# Designing a minibinder against a FabA/FabZ dehydratase

The target is beta-hydroxyacyl-(acyl-carrier-protein) dehydratase FabA/FabZ from Eubacteriales.

Target sequence: MRYIFIDKIKNIDKASIEGSKFLCLNEDIFKDHFPNYPMLPAALMVEASIQLGRIFIWKESDFRYTLLPVSFEKFKFYNVITPGNILDISLSINNQEKIEYSINNIISLKTTGYYNEKKCFQGVIAFNIMSFEKLHNEKKCREYLDFLISNYQNDKNVI

Starting binder: GLTININNKVKSEEELRKAIKKRMEKFYKGKKSKKEVDKIADRKIKELIEFLKEVSPGSPDAVDYDLAYALIVLIVEFFDPN

The two are predicted to dock like this:
Amino acid sequence: MRYIFIDKIKNIDKASIEGSKFLCLNEDIFKDHFPNYPMLPAALMVEASIQLGRIFIWKESDFRYTLLPVSFEKFKFYNVITPGNILDISLSINNQEKIEYSINNIISLKTTGYYNEKKCFQGVIAFNIMSFEKLHNEKKCREYLDFLISNYQNDKNVI
Amino acid sequence: GLTININNKVKSEEELRKAIKKRMEKFYKGKKSKKEVDKIADRKIKELIEFLKEVSPGSPDAVDYDLAYALIVLIVEFFDPN
Repeated sequence: MRYIFIDKIKNIDKASIEGSKFLCLNEDIFKDHFPNYPMLPAALMVEASIQLGRIFIWKESDFRYTLLPVSFEKFKFYNVITPGNILDISLSINNQEKIEYSINNIISLKTTGYYNEKKCFQGVIAFNIMSFEKLHNEKKCREYLDFLISNYQNDKNVI
Repeated sequence: GLTININNKVKSEEELRKAIKKRMEKFYKGKKSKKEVDKIADRKIKELIEFLKEVSPGSPDAVDYDLAYALIVLIVEFFDPN
């Protein structure tokens, strides 16, 4: 089963996106690994960052492009995260004055994660920009993004 | 912090295992036996492959072994005591 790590968009603009993941204790992929394997929480933080970056470029490019990671840079992990709370991730474009989205260009995104209001990791992921259809099914990904965007817009309007 | 490039040509789990064991033998030189390193490597590879099968884009059976290598190195060298 395909596992989705971004439950909510908290904010999005031209240069950044913020998203969150609620860590459920009963999710099958974590059931036997917490709390004895800090490797899985770190892998989750990195995978969630990759997925959030993909959501960002899917929206910006109307599903023309996606991202493939090519390096992890300056990564630090401060805490092990455990199920039962919300992981918040902020991605922003790293030191760029303008963005040119084209196949095989590199985009670097700074990722920072917070858990219980404390920074739990940070780093930079360099991505290769590639054609969306080489990696994803547009129908499923568009349904998912539409859901995230609809909920984001509804949250802004409830006030 | 730790920097790792994802530019290997790791095409299979067997290639991943060999690359990880070689990297970890160097990392644990003088602290752990080859048998201990092999056991740790096999466990971490199994756990990460299971995880990546659940999150892989496109084909659910496709695993990006270059990404797997980079993640294992990133996590082992940052979190495990040497």

All structures and outcomes described here are computed predictions, not measurements.

## Candidate 1: T3S+F51E+E54D+P60L

In the starting binder, Phe51 of helix 2 nestles among target Phe5, Ile29, Leu40, Ala43, Leu44 and Glu47. Binder Glu54 touches target Ile29, Thr3 lies against target Glu73 and hydrogen-bonds to the Lys74 backbone, and Pro60 has no lasting contact.

The candidate ranks far worse than the start, which remains the running best. No reliable complex is predicted. Burying a carboxylate in a largely hydrophobic pocket is costly, so F51E is the leading suspect.

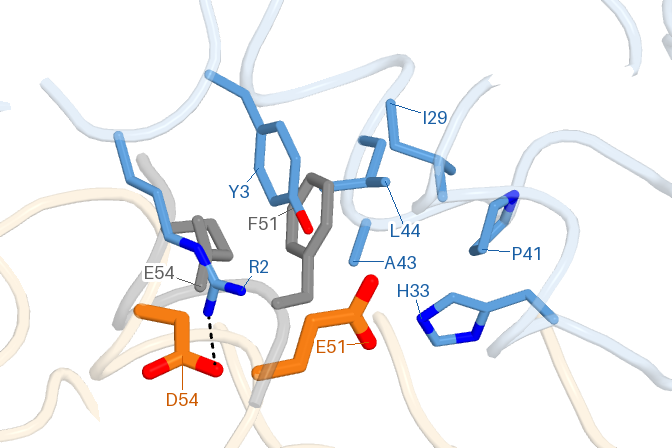
F51E and E54D near target Ile29, Ala43 and Leu44, with old side chains gray, new ones orange and target residues blue. In every panel, a dashed line is a polar contact in that particular model; some don't hold up in repeat predictions, and the text doesn't count them.

## Candidate 2: I4P+I6V+R43Q+L71I

Binder Ile4, in strand 1, pairs its backbone with target Phe72, while Ile6 covers target Pro69 through Phe72 and bonds to the Val70 backbone. On the binder's helices, Arg43 touches target Tyr37, and Leu71 meets target Val46 and Phe72.

This set ranks far worse too, and its placement is uncertain. Proline has no amide hydrogen to donate, so I4P may break the strand pairing, though the other swaps could contribute.

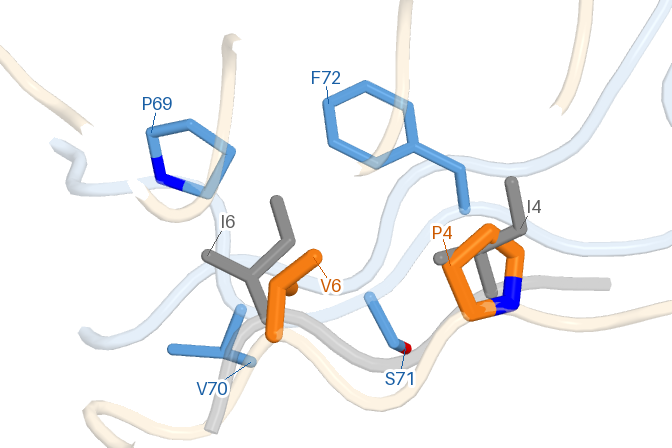
I6V and I4P beside target Pro69, Val70, Ser71 and Phe72.

## Candidate 3: I4F+F51W+L74M+F78Y

Besides strand residue Ile4 and pocket residue Phe51, these swaps alter the binder's helix 3. There Leu74 sits among target Phe72, Phe75 and Phe77, and Phe78 leans on target Lys76 and Phe77.

The result ranks far worse, with no trustworthy binding mode. All the new residues are largely hydrophobic, so size or shape may be the problem. Tryptophan, for example, could overfill the pocket.

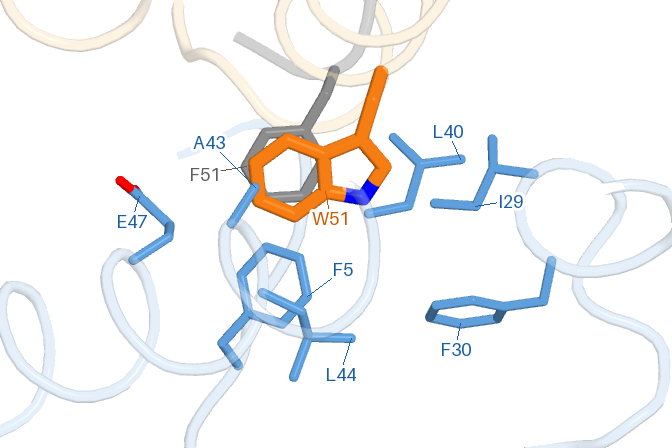
F51W among target Phe5, Ile29, Leu40, Ala43 and Leu44.

## Candidate 4: P57S

Pro57, in the binder loop after helix 2, rests against target Leu135 and His136.

The swap ranks worse and is dropped. Ser57 hydrogen-bonds to target Arg2 instead, and binder Glu54 gains a bond to the target Ile29 backbone, while binder Ile6 loses target Ser71. Exposed hydrogen bonds compete with water and probably do not repay the loss of proline's packing and rigidity.

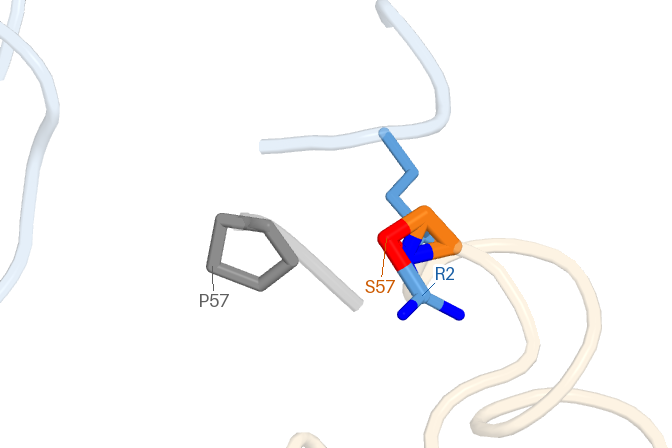
P57S near target Arg2, with the old binder laid onto the new pose.

## Candidate 5: I6L+N8Q+E47I+E54K

Binder Ile6 covers target Pro69 through Phe72, and Asn8 has no regular partner. In helix 2, Glu47 touches target His33 and Tyr37, and Glu54 touches target Ile29.

This candidate ranks better and becomes the running best, carrying all four swaps forward. Leu6 keeps the old contacts, and Gln8 stays free. Ile47 meets target Leu40, while Lys54 forms a salt bridge with target Asp28 and bonds to the Asp28 and Tyr3 backbones. Binder Ile4 also gains packing against target Phe72. Trading two acids for a hydrophobic residue and a complementary charge plausibly helps, but neither swap is isolated.

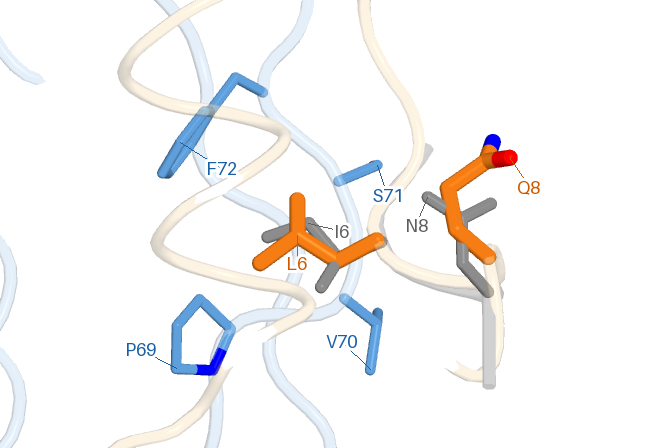
I6L and N8Q with target Pro69, Val70, Ser71 and Phe72.

## Candidate 6: L6R+L74W+F79N

Binder Leu6 lies along target Pro69 through Phe72, Leu74 fills the target's phenylalanine cluster, and Phe79 touches target Pro38 and Phe77.

It ranks far worse than the running best, and the model cannot place it reliably. Arginine and asparagine bring polar groups to hydrophobic surfaces, and tryptophan may crowd the cluster. Any of these could be responsible.

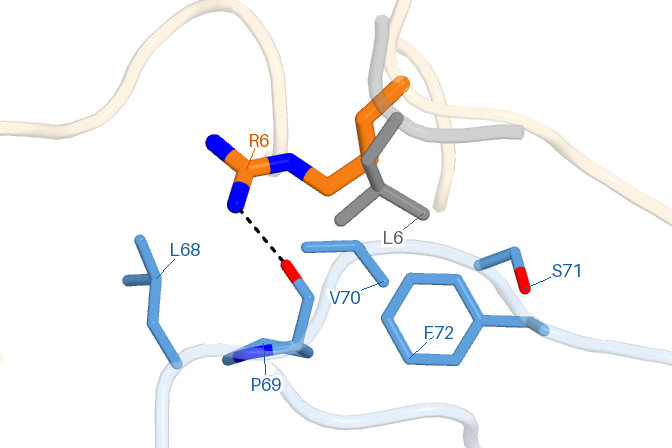
L6R beside target Leu68 through Phe72.

## Candidate 7: F78S

Phe78, near the end of the binder's helix 3, contacts target Lys76 and Phe77.

The serine version ranks better and takes over as the running best. Ser78 retains only the contact with target Phe77. This swap alone earns the credit, yet the contacts do not explain the gain. Perhaps the ring crowds this edge of the interface.

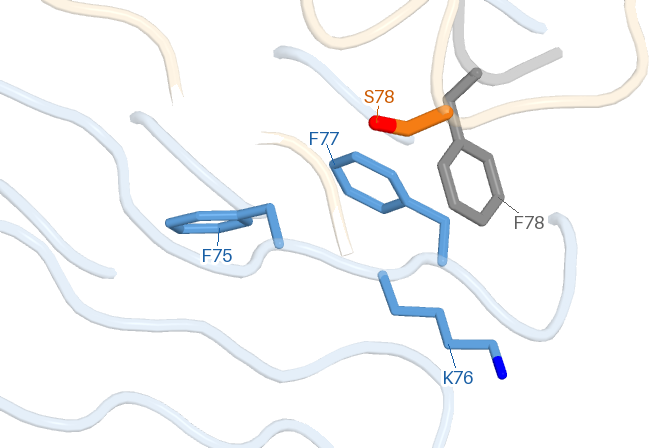
F78S beside target Phe75, Lys76 and Phe77.

## Candidate 8: L2V+T3S+I4V

These swaps run along the binder's strand 1. Leu2 pairs with the backbone of target Lys74 and Phe75, Thr3 contacts target Glu73 and Lys74, and Ile4 both pairs with and touches target Phe72.

The candidate ranks about level with the running best and is not kept. The hydrogen bonds survive and Val4 still reaches target Phe72, although Ser3 loses target Glu73. The strand seems to rely mainly on its backbone, which would explain why modest trimming is tolerated.

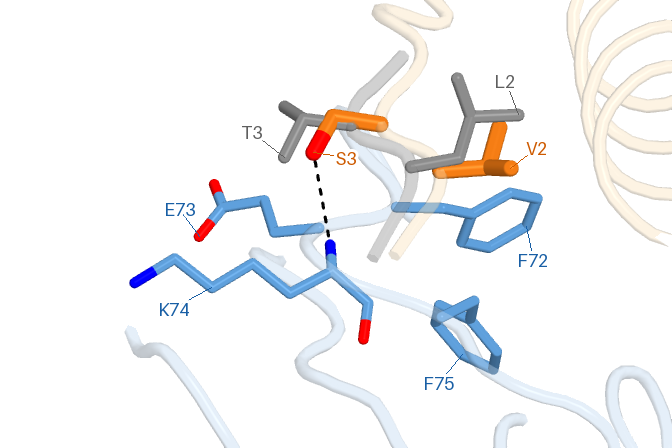
L2V and T3S along target Phe72, Glu73, Lys74 and Phe75.

## Candidate 9: K53E+K54E+V55I+S56L

At the end of the binder's helix 2, the Lys53 backbone bonds to target Arg2, and Lys54 engages target Tyr3 and Asp28. Binder Val55 touches target Tyr3, Phe5 and Glu47, while Ser56 grazes target Arg2.

This combination ranks far worse. Neither glutamate holds a contact. Ile55 exchanges target Glu47 for Ile29, and Leu56 takes up that Glu47 contact. Binder Glu50, Phe51 and Pro60 also lose contacts. Repulsion between binder Glu54 and target Asp28 may contribute, along with added bulk shifting the helix end.

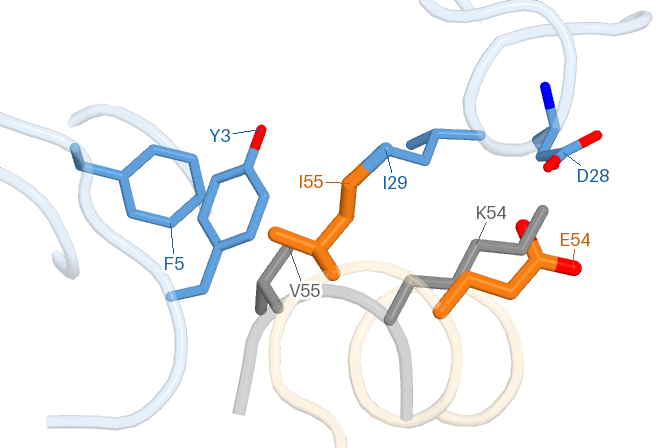
V55I and K54E near target Tyr3, Phe5, Asp28 and Ile29, with the old binder laid onto the new pose.

## Candidate 10: N5E+L48M+L67M+L71F

Binder Asn5 skims target Val70 and Ser71, and Leu48 touches target Met39. In helix 3, Leu67 and Leu71 both meet target Phe72, with Leu71 also reaching Val46.

The ranking is essentially unchanged, so the running best stays. Glu5 remains peripheral, Met48 moves to target Ala43, Met67 adds target Pro69, and Phe71 adds target Ala43, Glu47 and Ile50. However, binder Lys54 loses its salt bridge and Glu50 its bond to target His33. The gains and losses may cancel.

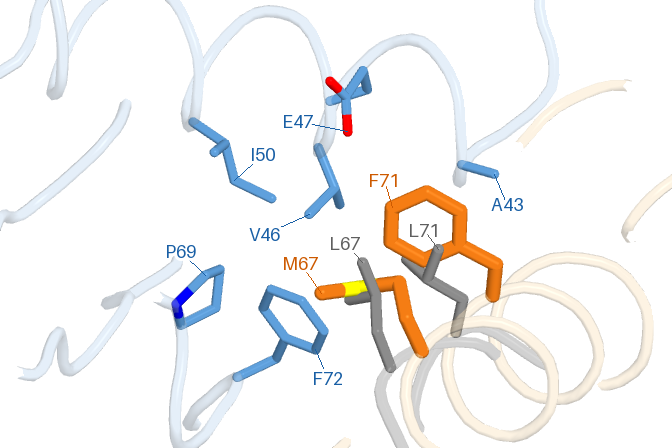
L71F and L67M among target Ala43, Val46, Ile50, Pro69 and Phe72.

## Candidate 11: L2V

Binder Leu2 makes backbone hydrogen bonds with target Lys74 and Phe75.

On its own, this swap ranks about the same and is set aside. Val2 preserves the pairing, as expected of a residue well suited to strands.

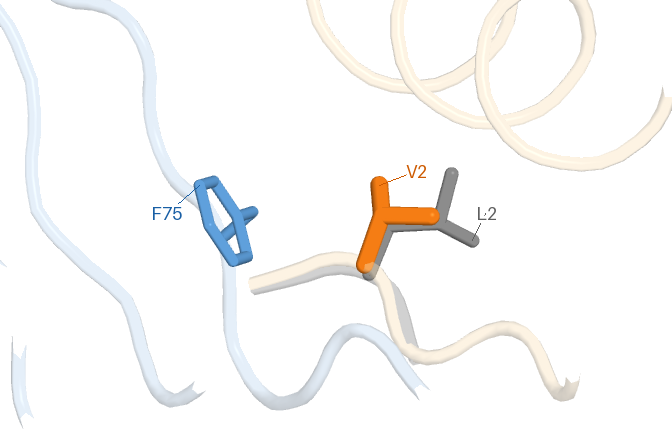
L2V beside target Phe75.

## Candidate 12: K44D

Lys44, in the binder's helix 2, hydrogen-bonds to target Tyr37 and lies against Tyr37 and Met39.

Reversing the charge ranks neither better nor worse, and the running best is retained. Asp44 keeps those contacts, and since tyrosine's hydroxyl can donate or accept a hydrogen bond, either charge may serve. Elsewhere, binder Ile75 and Ser78 gain contacts while Leu2, Thr3 and Val55 lose some.

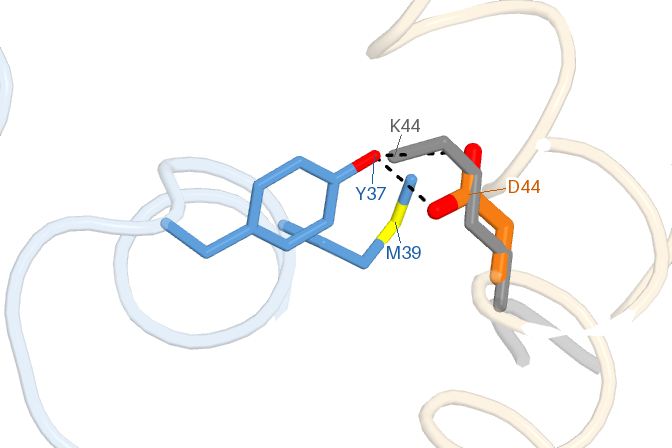
K44D with target Tyr37 and Met39.

## Candidate 13: F51K+P60R+A70K+L74V

Binder Phe51 occupies its pocket, Pro60 now rests on target Arg2, Ala70 touches target Phe72, and Leu74 sits in the phenylalanine cluster.

The candidate ranks far worse and yields no dependable complex. Both lysines put charge against hydrophobic surfaces, binder Arg60 could repel target Arg2, and valine may leave a gap. These effects cannot be separated.

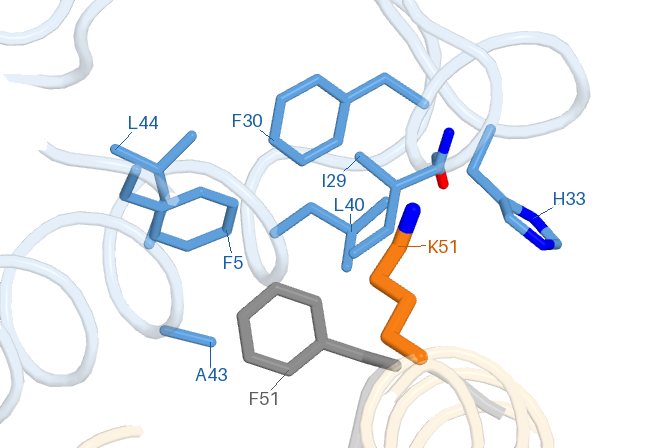
F51K near target Phe5, Ile29, Leu40 and Leu44, with the variant laid onto the earlier design's pose.

## Candidate 14: R43V+K44W+L67T+I72M

Binder Arg43 and Lys44 both contact target Tyr37, and Lys44 also touches target Met39. Binder Leu67 meets target Phe72, while Ile72 only brushes target Met39.

These swaps rank worse and are discarded. Val43 still touches target Tyr37 and Met72 remains marginal, but Trp44 keeps only target Met39, and Thr67 loses hold of the target. Binder Val55 also leaves target Tyr3. The missing hydrogen bond at 44 and lost packing at 67 are plausible causes.

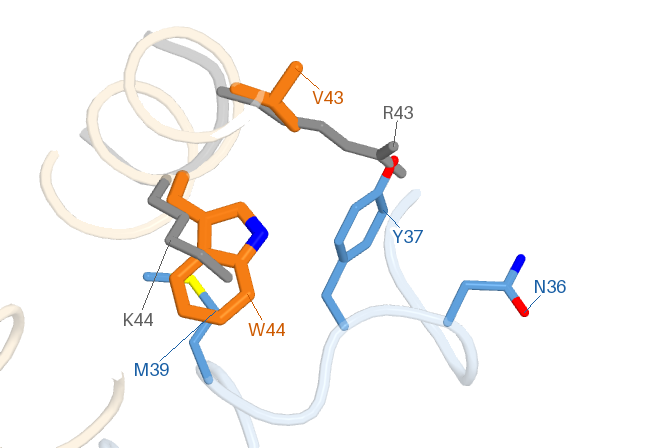
K44W and R43V near target Asn36, Tyr37 and Met39.

## Candidate 15: I4Q+K53A+S56N+L74A

Binder Ile4 pairs with and touches target Phe72, Lys53 and Ser56 lie by target Arg2, and Leu74 contacts the target's phenylalanine cluster.

Again the design ranks far worse, with its position unresolved. Alanine probably leaves a cavity in the cluster, and glutamine may be too polar beside target Phe72.

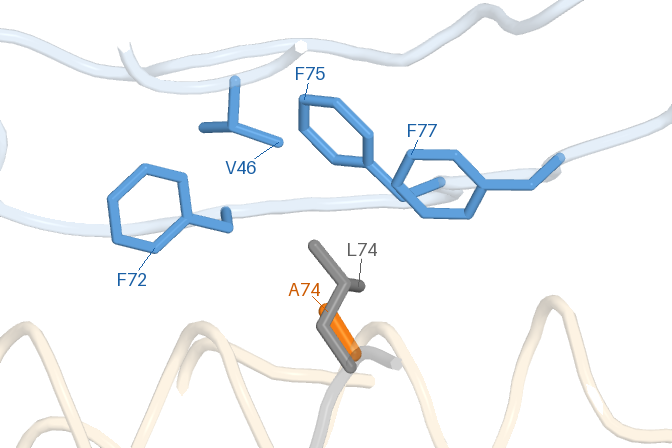
L74A among target Val46, Phe72, Phe75 and Phe77.

## Candidate 16: N5P+K44D+G58L

Binder Asn5 lightly touches target Val70 and Ser71, Lys44 engages target Tyr37 and Met39, and loop residue Gly58 grazes target Arg2 and Leu135.

This candidate ranks better and becomes the running best. Leu58 settles against target Leu135, while Pro5 stays peripheral. Asp44 keeps the bond to target Tyr37 and the Met39 contact, and binder Arg43 gains its own bond to that tyrosine. Because K44D alone makes no difference, the gain probably involves the new leucine packing, stiffening by proline, or the swaps acting together.

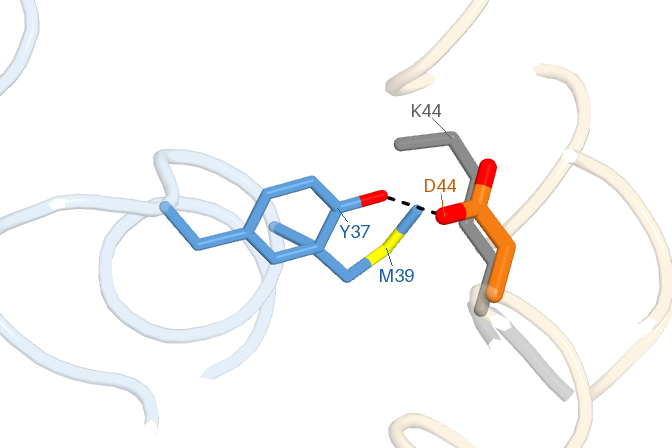
K44D beside target Tyr37 and Met39.

## The resulting design

Candidate 16 is the overall best. It carries N5P+I6L+N8Q+K44D+E47I+E54K+G58L+F78S, ranks far better than the start, and has a confidently predicted interface.

Final binder: GLTIPLNQKVKSEEELRKAIKKRMEKFYKGKKSKKEVDKIADRDIKILIEFLKKVSPLSPDAVDYDLAYALIVLIVESFDPN

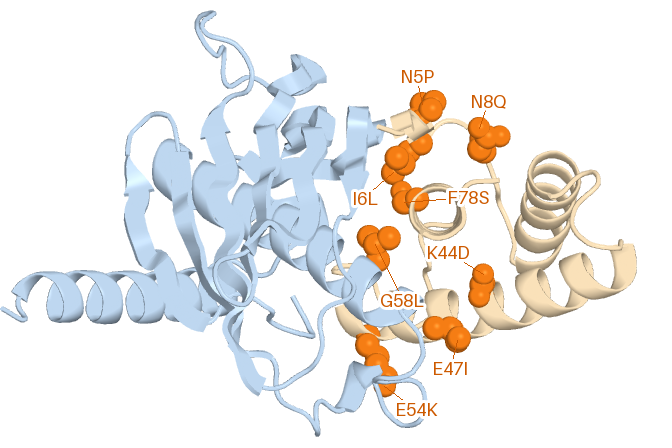
The whole final complex, with the target pale blue, the binder pale orange and side chains that differ from the start as orange spheres.

## What this target wants

The predictions favor two hydrophobic anchors: binder Phe51 in the pocket around target Phe5, Ile29, Leu40 and Leu44, and binder Leu74 among target Phe72, Phe75 and Phe77. Every candidate that changes either ranks far worse, though always with other swaps present.

They also favor a binder strand paired with target Val70 through Phe75, with isoleucine or valine at 4 and leucine or isoleucine at 6. Proline accompanies a gain at 5, but is best avoided at 4, whose backbone does the pairing.

Around this core, the favored binder has a hydrogen-bonding residue at 44 for target Tyr37, isoleucine at 47 near target Leu40, and lysine at 54 facing target Asp28. It has Pro57 and Leu58 against target Leu135, hydrophobic side chains at 67 and 71, and a small serine at 78. Of these preferences, only those at 44, 57 and 78 are tested by single swaps.

The predictions argue against burying charge in the hydrophobic patches, resizing the anchors, placing an acid opposite target Asp28, or giving up loop packing for exposed hydrogen bonds.